Designing an antibody Fv against an anticodon-binding domain-containing protein

The target is an anticodon-binding domain-containing protein: MAAFLLAAYEEDEIGGEARTVLRLHPRLAPYKVAILPLSKKDSLIPIARDIFDRLGERYMVEYDDTQSIGKRYRRQDEIGTPLCITVDFDSLDDNAVTIRDRDSTQQVRVPLSDLENEVRARLGF

The starting Fv, with its heavy chain (HC) and light chain (LC) each numbered sequentially: VH: EVQLVQSGAEVKKPGASVKVSCKASGYKFKYAFMHWVRQAPGQGLEWIGGIFPSDGETKYRRKFQGRVTMTADTSTSTVYMELSSLRSEDTAVYYCTRLRGTLVSSEFDYWGQGTLVTVSS VL: DVQVTQSPSSLSASVGDRVTITCRSSQSASSYVFPNRLSWYLHKPGKAPQLLIYGASNRKSGVPDRFSGSGSGTDFTLTISSLQPEDFATYYCLQTLEEPFTFGQGTKVEIK

Predicted starting complex, target first:
């Protein structure tokens, strides 16, 4: 396990900033998904908590609204979380969220109605 | 369809105040930031500030702090911008505009038609 | 405050010309999670500004494909591949990563 974890650590760059990332296979990651409301505004909490509760029925999920959003993403990359989901202010209008893939760093907007299927497809289980 | 409709042109004397309205329709007014941008004659665009209608939280550019007040009336879906202690330099077209607040984008996607405020003696 | 400088301040061009406008931000317009928070606007006298490009490179729905944006970090470019009569206007870039939000000074595109 320790040698496997050391081999999974990589350094690269995201948004012009250095990144340390743990590239675990999704089945080995302690958390599969992190739910990250963009800010602590009360208006975001109901959507974010609903997503947390629903995905938490099937996966190990973390909810984090502490510190800046950038520090939270950095922490998730360092512990090997494959997917981060961000609830933002437009979520209140369009009922969609952003999924960011750890490895590709690609960010995609996904309707809440498709979210569980999208997560399953990306995780592979 | 998103629409932002502003109140009509105003002529004011130096030292007076002006209050410009912006009525929104076609989206969930409470949950989208509304910002104000102005353009003085012969000048570029200048950001003034913004408001989140749901909780009334405001952010103002420092040069306007103390002279500008933004408010929102969620029952009428209307934002107001009041600028006090007017000077001739405040002569400009004032626009309300909606800010997109996603993680990956932050842009002014819809604009009001503009309100000309003229400050002259 | 983040300073945003456009180049050139004005240019003269003919219909059909390729036009390139640059925008330089004194600080990066992106971060660990926020991809380039740089947008481009078209502004004609007597009309409201119009969004053309957001996130440095994404065309707003309904904007013709002759408009394209590129760049990252501090350096950004708006390109009009084949200038049309309706494109004579003033163009602005805007950074929205940090408050105060700051526009470039504008680039006036005039008919030659």
């Amino acid at each position: 396990m320790a040698a496997f974890l050391l081999a999974a650590y990589e350094e690269d760059e995201i948004g012009g900033e250095a990144r340390t990332v743990l590239r675990l296979h999704p089945r080995l990651a302690p958390y599969k998904v992190a739910i990250l409301p963009l800010s602590k505004k009360d208006s975001l909490i109901p959507i974010a908590r609903d997503i947390f509760d629903r995905l938490g029925e099937r996966y190990m999920v973390e909810y984090d609204d502490t510190q800046s959003i950038g520090k939270r993403y950095r922490r998730q990359d360092e512990i090997g979380t494959p997917l981060c989901i961000t609830v933002d202010f437009d979520s209140l209008d369009d009922n969609a969220v952003t999924i960011r893939d750890r490895d590709s760093t690609q960010q995609v907007r996904v309707p809440l109605s498709d979210l569980e299927n999208e997560v399953r497809a990306r995780l592979g289980f | 369809e998103v629409q932002l409709v502003q109140s009509g042109a105003e002529v004011k004397k130096p030292g007076a105040s002006v209050k410009v309205s912006c009525k929104a329709s076609g989206y969930k007014f409470k949950y989208a930031f509304m910002h104000w941008v102005r353009q003085a004659p012969g000048q570029g665009l200048e950001w003034i500030g913004g408001i989140f209608p749901s909780d009334g939280e405001t952010k103002y550019r420092r040069k306007f702090q103390g002279r500008v007040t933004m408010t929102a009336d969620t029952s009428t879906s209307t934002v107001y911008m009041e600028l006090s202690s007017l000077r001739s330099e405040d002569t400009a077209v004032y626009y309300c505009t909606r800010l997109r607040g996603t993680l990956v984008s932050s842009e002014f996607d819809y604009w009001g038609q503009g309100t000309l405020v003229t400050v002259s003696s | 405050d983040v300073q945003v400088t456009q180049s050139p301040s004005s240019l003269s061009a003919s219909v059909g010309d390729r036009v390139t406008i640059t925008c330089r931000s004194s600080q990066s317009a992106s971060s660990y999670v926020f991809p380039n928070r740089l947008s481009w606007y078209l502004h004609k006298p007597g009309k409201a500004p119009q969004l053309l490009i957001y996130g440095a490179s994404n065309r707003k729905s309904g904007v013709p494909d002759r408009f394209s944006g590129s760049g990252s970090g501090t350096d950004f470019t708006l390109t009009i591949s084949s200038l049309q009569p309706e494109d004579f206007a003033t163009y602005y870039c805007l950074q929205t990563l940090e408050e105060p939000f700051t526009f470039g000074q504008g680039t006036k595109v005039e008919i030659k």

All structures and binding outcomes here are predictions, with no measured affinities behind them.

1. LC Y32Q, in CDR-L1, comes out far behind the starting design in the prediction. The original tyrosine lies against target I14, E17, R19, Y73, R74 and D77, and hydrogen-bonds to D77 and, through its backbone, to E17. With glutamine, no reliable bound arrangement emerges. An amide can form hydrogen bonds, but probably cannot replace the broad surface of the ring. The starting design remains the incumbent.

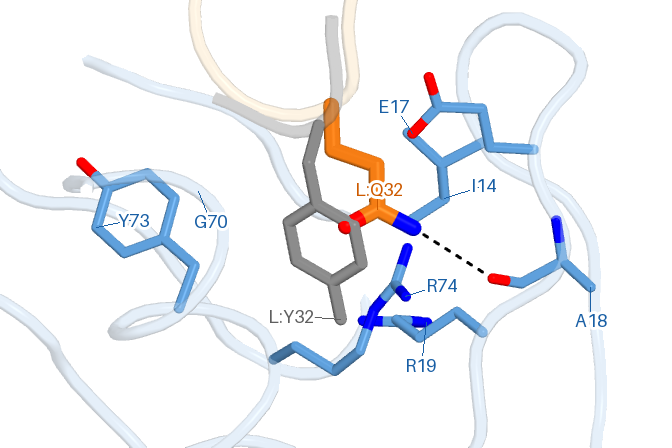
LC Y32Q, with the old side chain in gray, the new one in orange and target residues, including I14, E17, R19, Y73 and R74, in blue. Throughout, dashed lines are the polar contacts of just the one model drawn; the text counts only contacts that most of the models share.

2. With HC R100A + LC S30H, predicted binding is greatly reduced. HC R100, in CDR-H3, forms a salt bridge with target D90, whereas LC S30, in CDR-L1, only grazes target G15. The variant cannot be placed on the target with confidence. Losing the charge pair is a plausible cause, although the histidine may contribute.

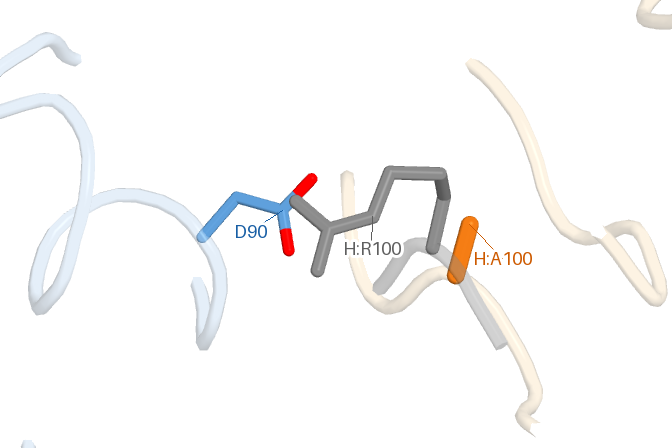
HC R100A beside target D90.

3. LC Y32W makes the modelled interface deteriorate sharply, leaving no dependable binding mode. Tryptophan keeps an aromatic surface, but it is bulkier and lacks the hydroxyl with which tyrosine can bond to target D77. Together with the glutamine result, this suggests that the site needs tyrosine's particular combination of shape and polarity.

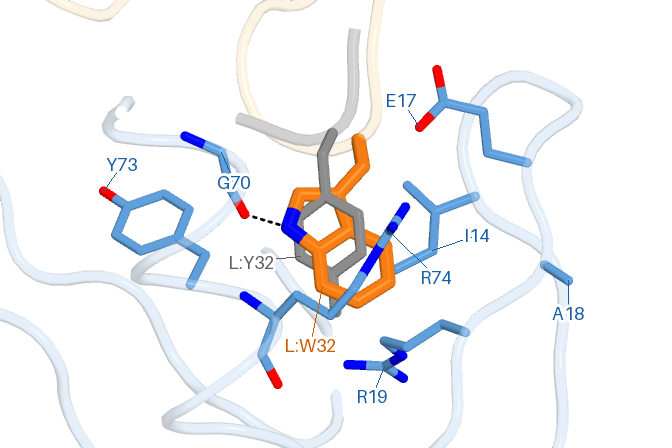
LC Y32W among target I14, E17, R19, Y73 and R74.

4. HC F33V, in CDR-H1, is expected to reduce affinity severely. The phenylalanine rests against target F89, and with valine the position of the Fv becomes uncertain. Valine is also hydrophobic, but its short, branched side chain probably cannot reach far enough to cover the target's ring.

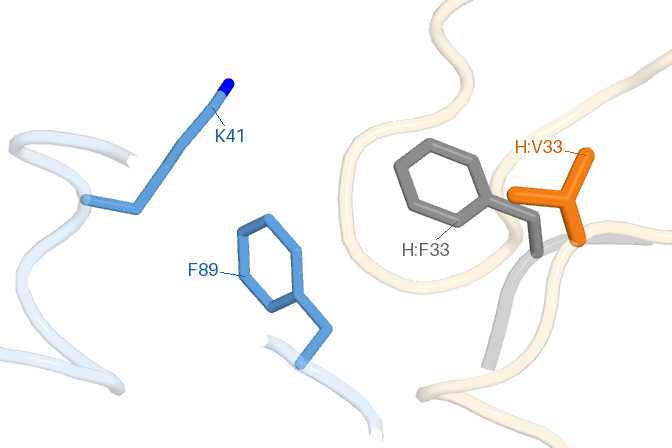
HC F33V near target K41 and F89.

5. LC S31H, in CDR-L1, falls behind the incumbent in the prediction. Serine only brushes target G15 and E17, while histidine settles against target G70. Elsewhere, HC K28 gains a salt bridge to target D93, but HC F33 leaves target F89, HC V104 leaves target Q107, and the HC G101 backbone loses its hydrogen bond to target D90. The larger side chain may gain its local contact by shifting the heavy chain's fit.

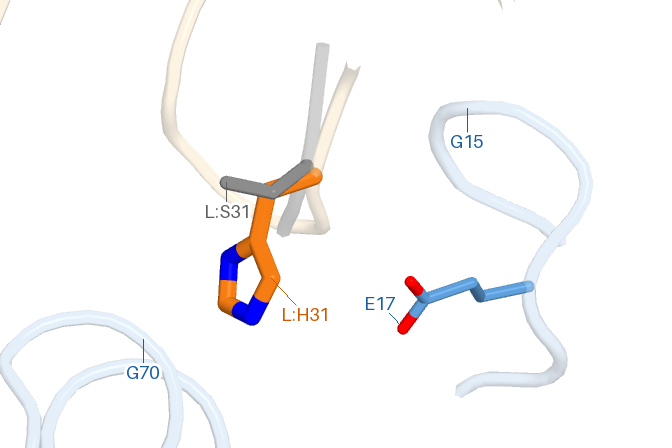
LC S31H with target G15, E17 and G70.

6. For HC Y27G + LC Y32W, predicted binding is strongly reduced. HC Y27, in CDR-H1, has only a marginal contact with target D93, in contrast to the extensively engaged LC Y32. No convincing complex emerges. Since the tryptophan does comparable damage alone, this variant says little about the glycine.

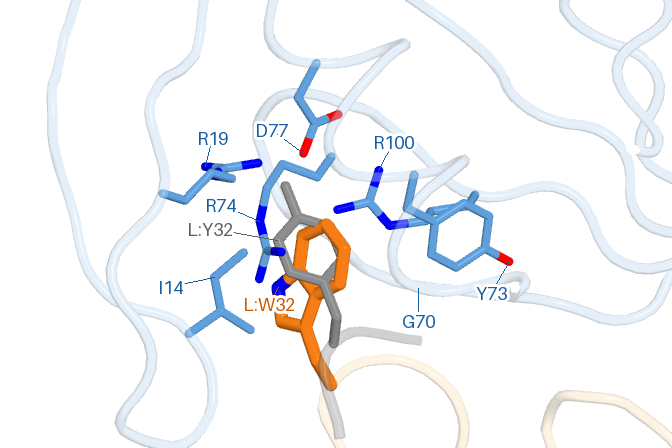
LC Y32W surrounded by target I14, R19, Y73, R74 and D77.

7. With HC V104L, in CDR-H3, the modelled interface improves. Valine contacts target Q107; leucine keeps that contact and extends to target T98 and V108. Its extra carbon appears to provide the reach needed to cover more of these strands, where even polar residues offer nonpolar atoms to pack against. This variant becomes the incumbent.

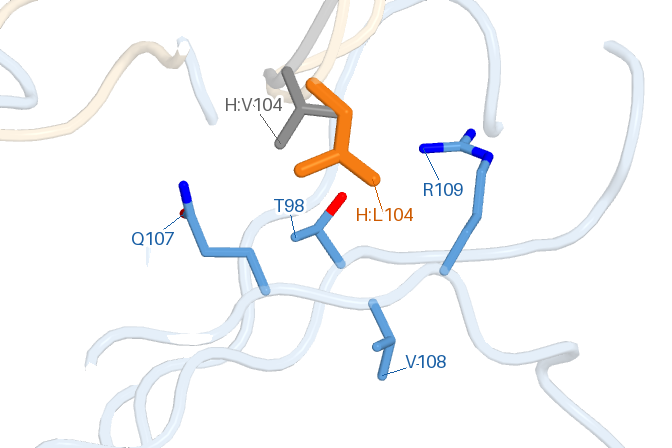
HC V104L beside target T98, Q107, V108 and R109.

8. HC Y31V, in CDR-H1, is expected to reduce affinity relative to the new incumbent. Tyrosine spans target S43 and L92, whereas valine retains only L92. The backbone hydrogen bond from HC G101 to target D90 also disappears. A short side chain seems unable to bridge these separate stretches of the target, and the tyrosine stays.

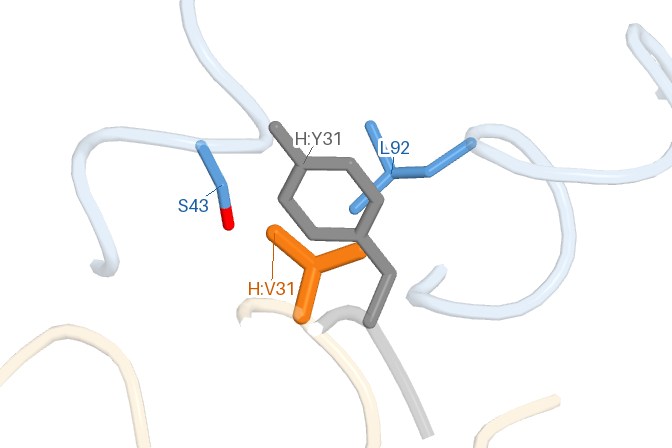
HC Y31V with target S43 and L92.

9. LC S30N leaves predicted binding essentially unchanged. Asparagine makes fuller contact with target G15 than serine does, but this loop contact appears peripheral and brings no clear benefit. The incumbent keeps its serine.

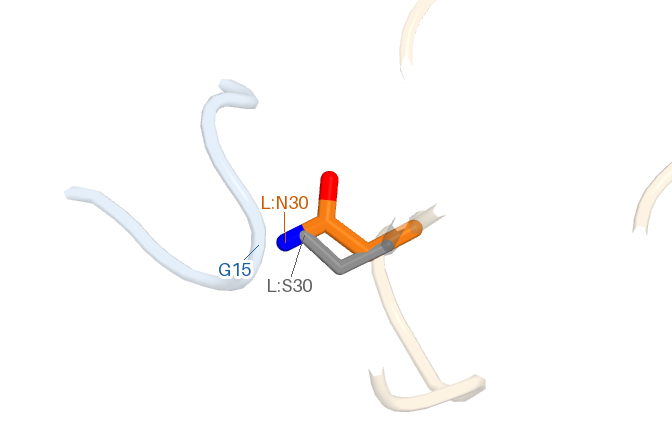
LC S30N next to target G15.

10. HC F52N, in CDR-H2, comes out far behind in the prediction. Phenylalanine lies against target K41 and F89, a natural setting for a ring, which can meet both a lysine's hydrocarbon stem and another aromatic group. With the small, polar asparagine, the Fv has no well-defined placement, probably because that packing is lost.

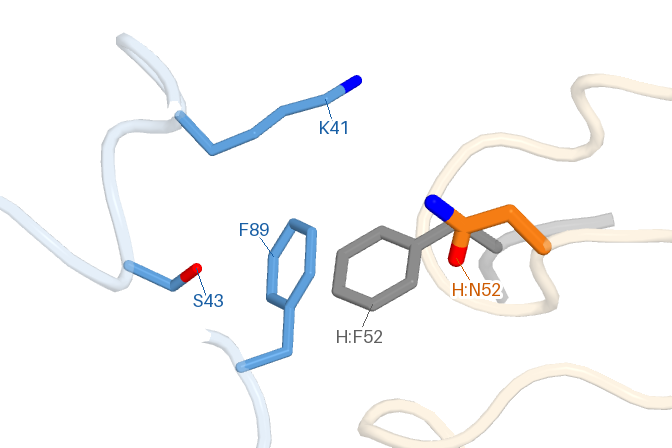
HC F52N near target K41, S43 and F89.

11. With HC G101P + LC V33P, in CDR-H3 and CDR-L1, the modelled interface deteriorates. HC P101 touches target F89, but has no backbone NH and loses glycine's hydrogen bond to target D90. LC P33 retains contact with target I69 and Y73 and the backbone bond to Q107, while giving up G70. Gains elsewhere, including a salt bridge from HC R100 to target D93, come with lost packing, such as HC L104 against target V108. Neither proline can be blamed individually, and neither is kept.

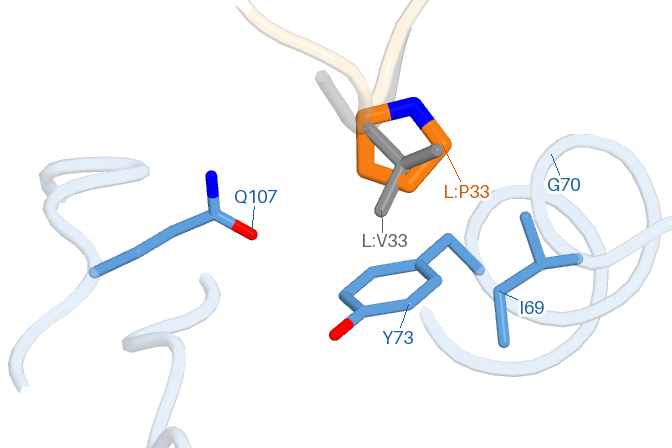
LC V33P among target I69, G70, Y73 and Q107.

12. HC F33Y + HC F52Y comes out ahead in the prediction. Both rings still meet target F89, and HC Y52 keeps its contact with target K41 while adding hydrogen bonds to D42 and S43. HC S54 also gains a bond to target D42. Some contacts lapse, including HC G101 with target D90 and HC T102 with target R109. Adding polar bonds while preserving ring packing is the likely advantage, although the two replacements are not tested separately. Both pass into the new incumbent.

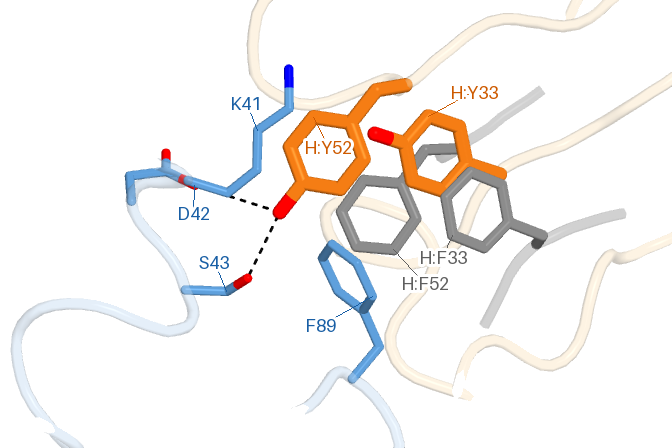
HC F33Y + HC F52Y with target K41, D42, S43 and F89.

13. Predicted binding is reduced by HC S54P + HC R100K. In CDR-H2, proline loses serine's hydrogen bond to target D42 and finds no lasting contact. Lysine preserves the salt bridge to target D90, but not arginine's packing against it. HC Y52 also loses its bond to target D42, and HC Y31 its contact with target S43. Either replacement could account for the decline, and the incumbent stands.

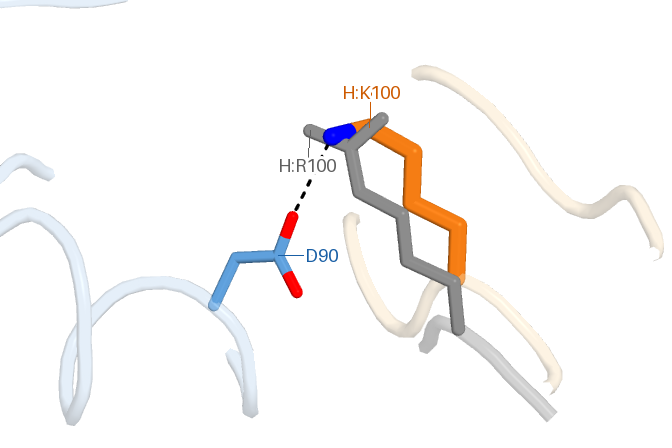
HC R100K beside target D90.

14. HC Y52R is expected to reduce affinity drastically. Tyrosine packs with target K41 and F89 and bonds to D42 and S43, while the arginine variant yields no trustworthy complex. Arginine could in principle pair with target D42, but removing the ring and bringing a positive charge near target K41 probably cost more.

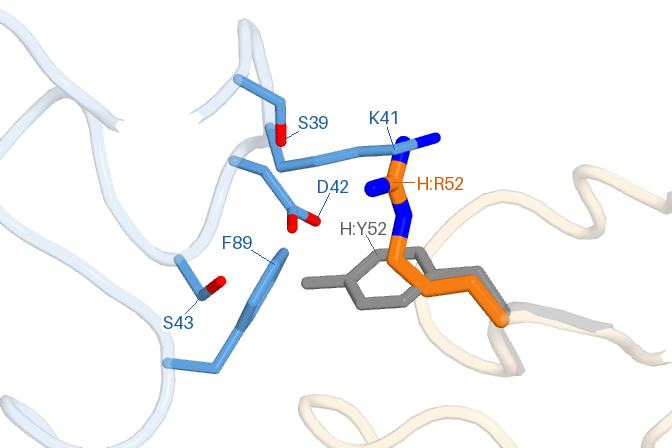
HC Y52R, overlaid on the incumbent's pose, with target S39, K41, D42, S43 and F89.

15. The modelled interface deteriorates with HC Y52W, though less than with arginine. Tryptophan still contacts target K41 and F89, but the bonds to D42 and S43 vanish, as does the bond from HC S54 to target D42. Restored contacts at HC G101 and T102 do not compensate. Across this position's variants, an aromatic ring seems to secure the binding mode, with tyrosine also satisfying the neighbouring polar loop.

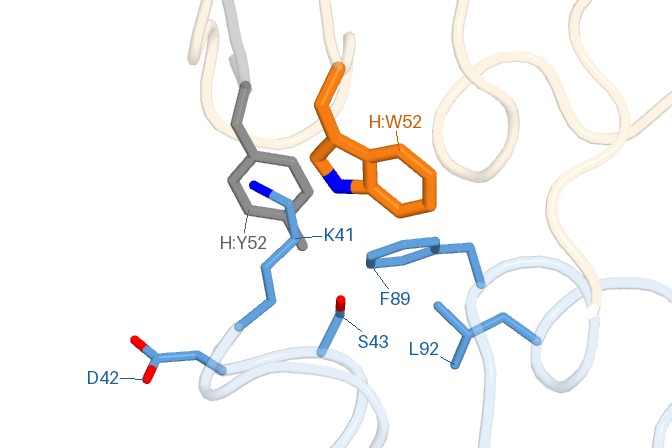
HC Y52W among target K41, D42, S43, F89 and L92.

16. HC R100N falls far behind the incumbent in the prediction. The shorter, neutral asparagine scarcely reaches target D90, and the salt bridge is gone. HC Y52 and S54 also lose their bonds to target D42, while HC T102 and L104 gain some packing. This replacement isolates the position and supports the inference that a long, positively charged side chain matters here.

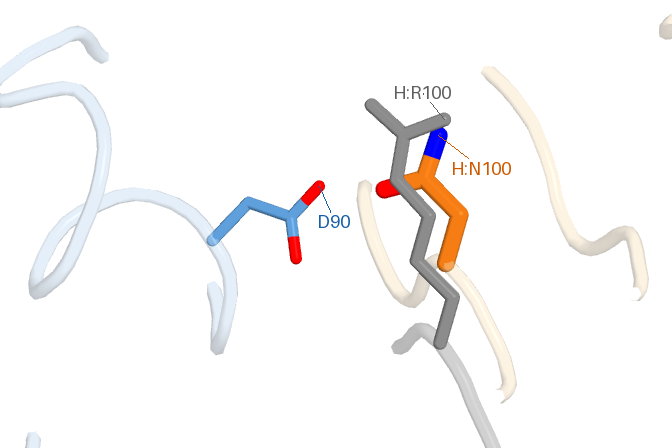
HC R100N next to target D90.

17. With HC T102G, in CDR-H3, predicted binding is improved. Threonine sits against target D88 and D90, whereas glycine only skims these residues and target L38. Nearby, HC S105 gains a hydrogen bond to target D90, while LC V33 loses contact with target G70. The thinner local packing does not explain the gain; glycine may give the loop room or freedom to bring HC S105 into place. This variant becomes the incumbent.

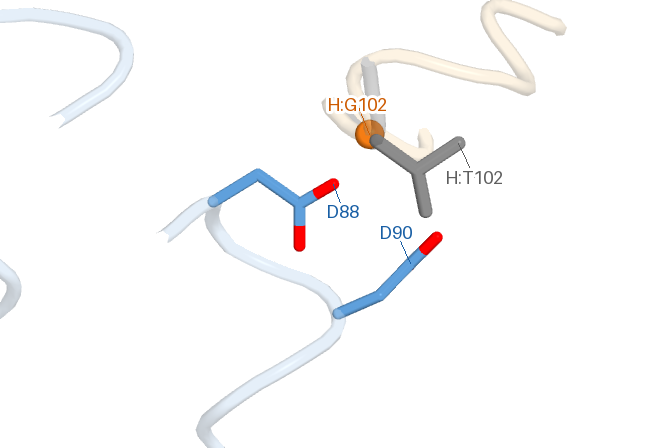
HC T102G with target D88 and D90.

The best design overall carries HC F33Y + HC F52Y + HC T102G + HC V104L with an unchanged light chain, and comes out far ahead of the starting design in the prediction: VH: EVQLVQSGAEVKKPGASVKVSCKASGYKFKYAYMHWVRQAPGQGLEWIGGIYPSDGETKYRRKFQGRVTMTADTSTSTVYMELSSLRSEDTAVYYCTRLRGGLLSSEFDYWGQGTLVTVSS VL: DVQVTQSPSSLSASVGDRVTITCRSSQSASSYVFPNRLSWYLHKPGKAPQLLIYGASNRKSGVPDRFSGSGSGTDFTLTISSLQPEDFATYYCLQTLEEPFTFGQGTKVEIK

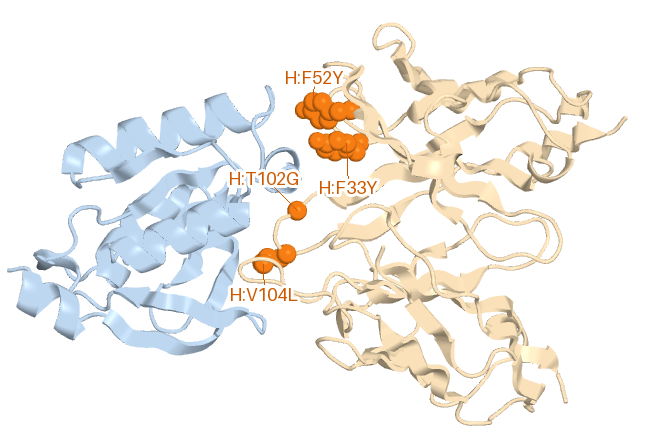
The whole final complex, with the target in pale blue, the binder in pale orange and the side chains that differ from the start as orange spheres.

For this target, the predictions favor a binder built around aromatic anchors and a charge pair. LC 32 calls for tyrosine, fitted against target R19, Y73 and R74 and bonded to D77. HC 33 and HC 52 call for rings against target F89, with the tyrosine pair faring best and HC Y52 reaching target D42 and S43. HC 31 does better with tyrosine than valine, and HC 100 does best with arginine facing target D90. Further along CDR-H3, glycine is favored at HC 102 and leucine at HC 104, where it covers target T98 and Q107.

The modelled interface also pairs HC D55 and E57 with target K41, HC L103 with target T86 and T98, and LC F34 with target L38 and I69, although no variant tests these positions. The predictions argue against exchanging the aromatic anchors for small, polar or charged residues, enlarging LC 32 or HC 52 to tryptophan, placing histidine at LC 31, or removing the charge at HC 100. Prolines in the contacting loops also warrant caution, though they appear only in combined replacements.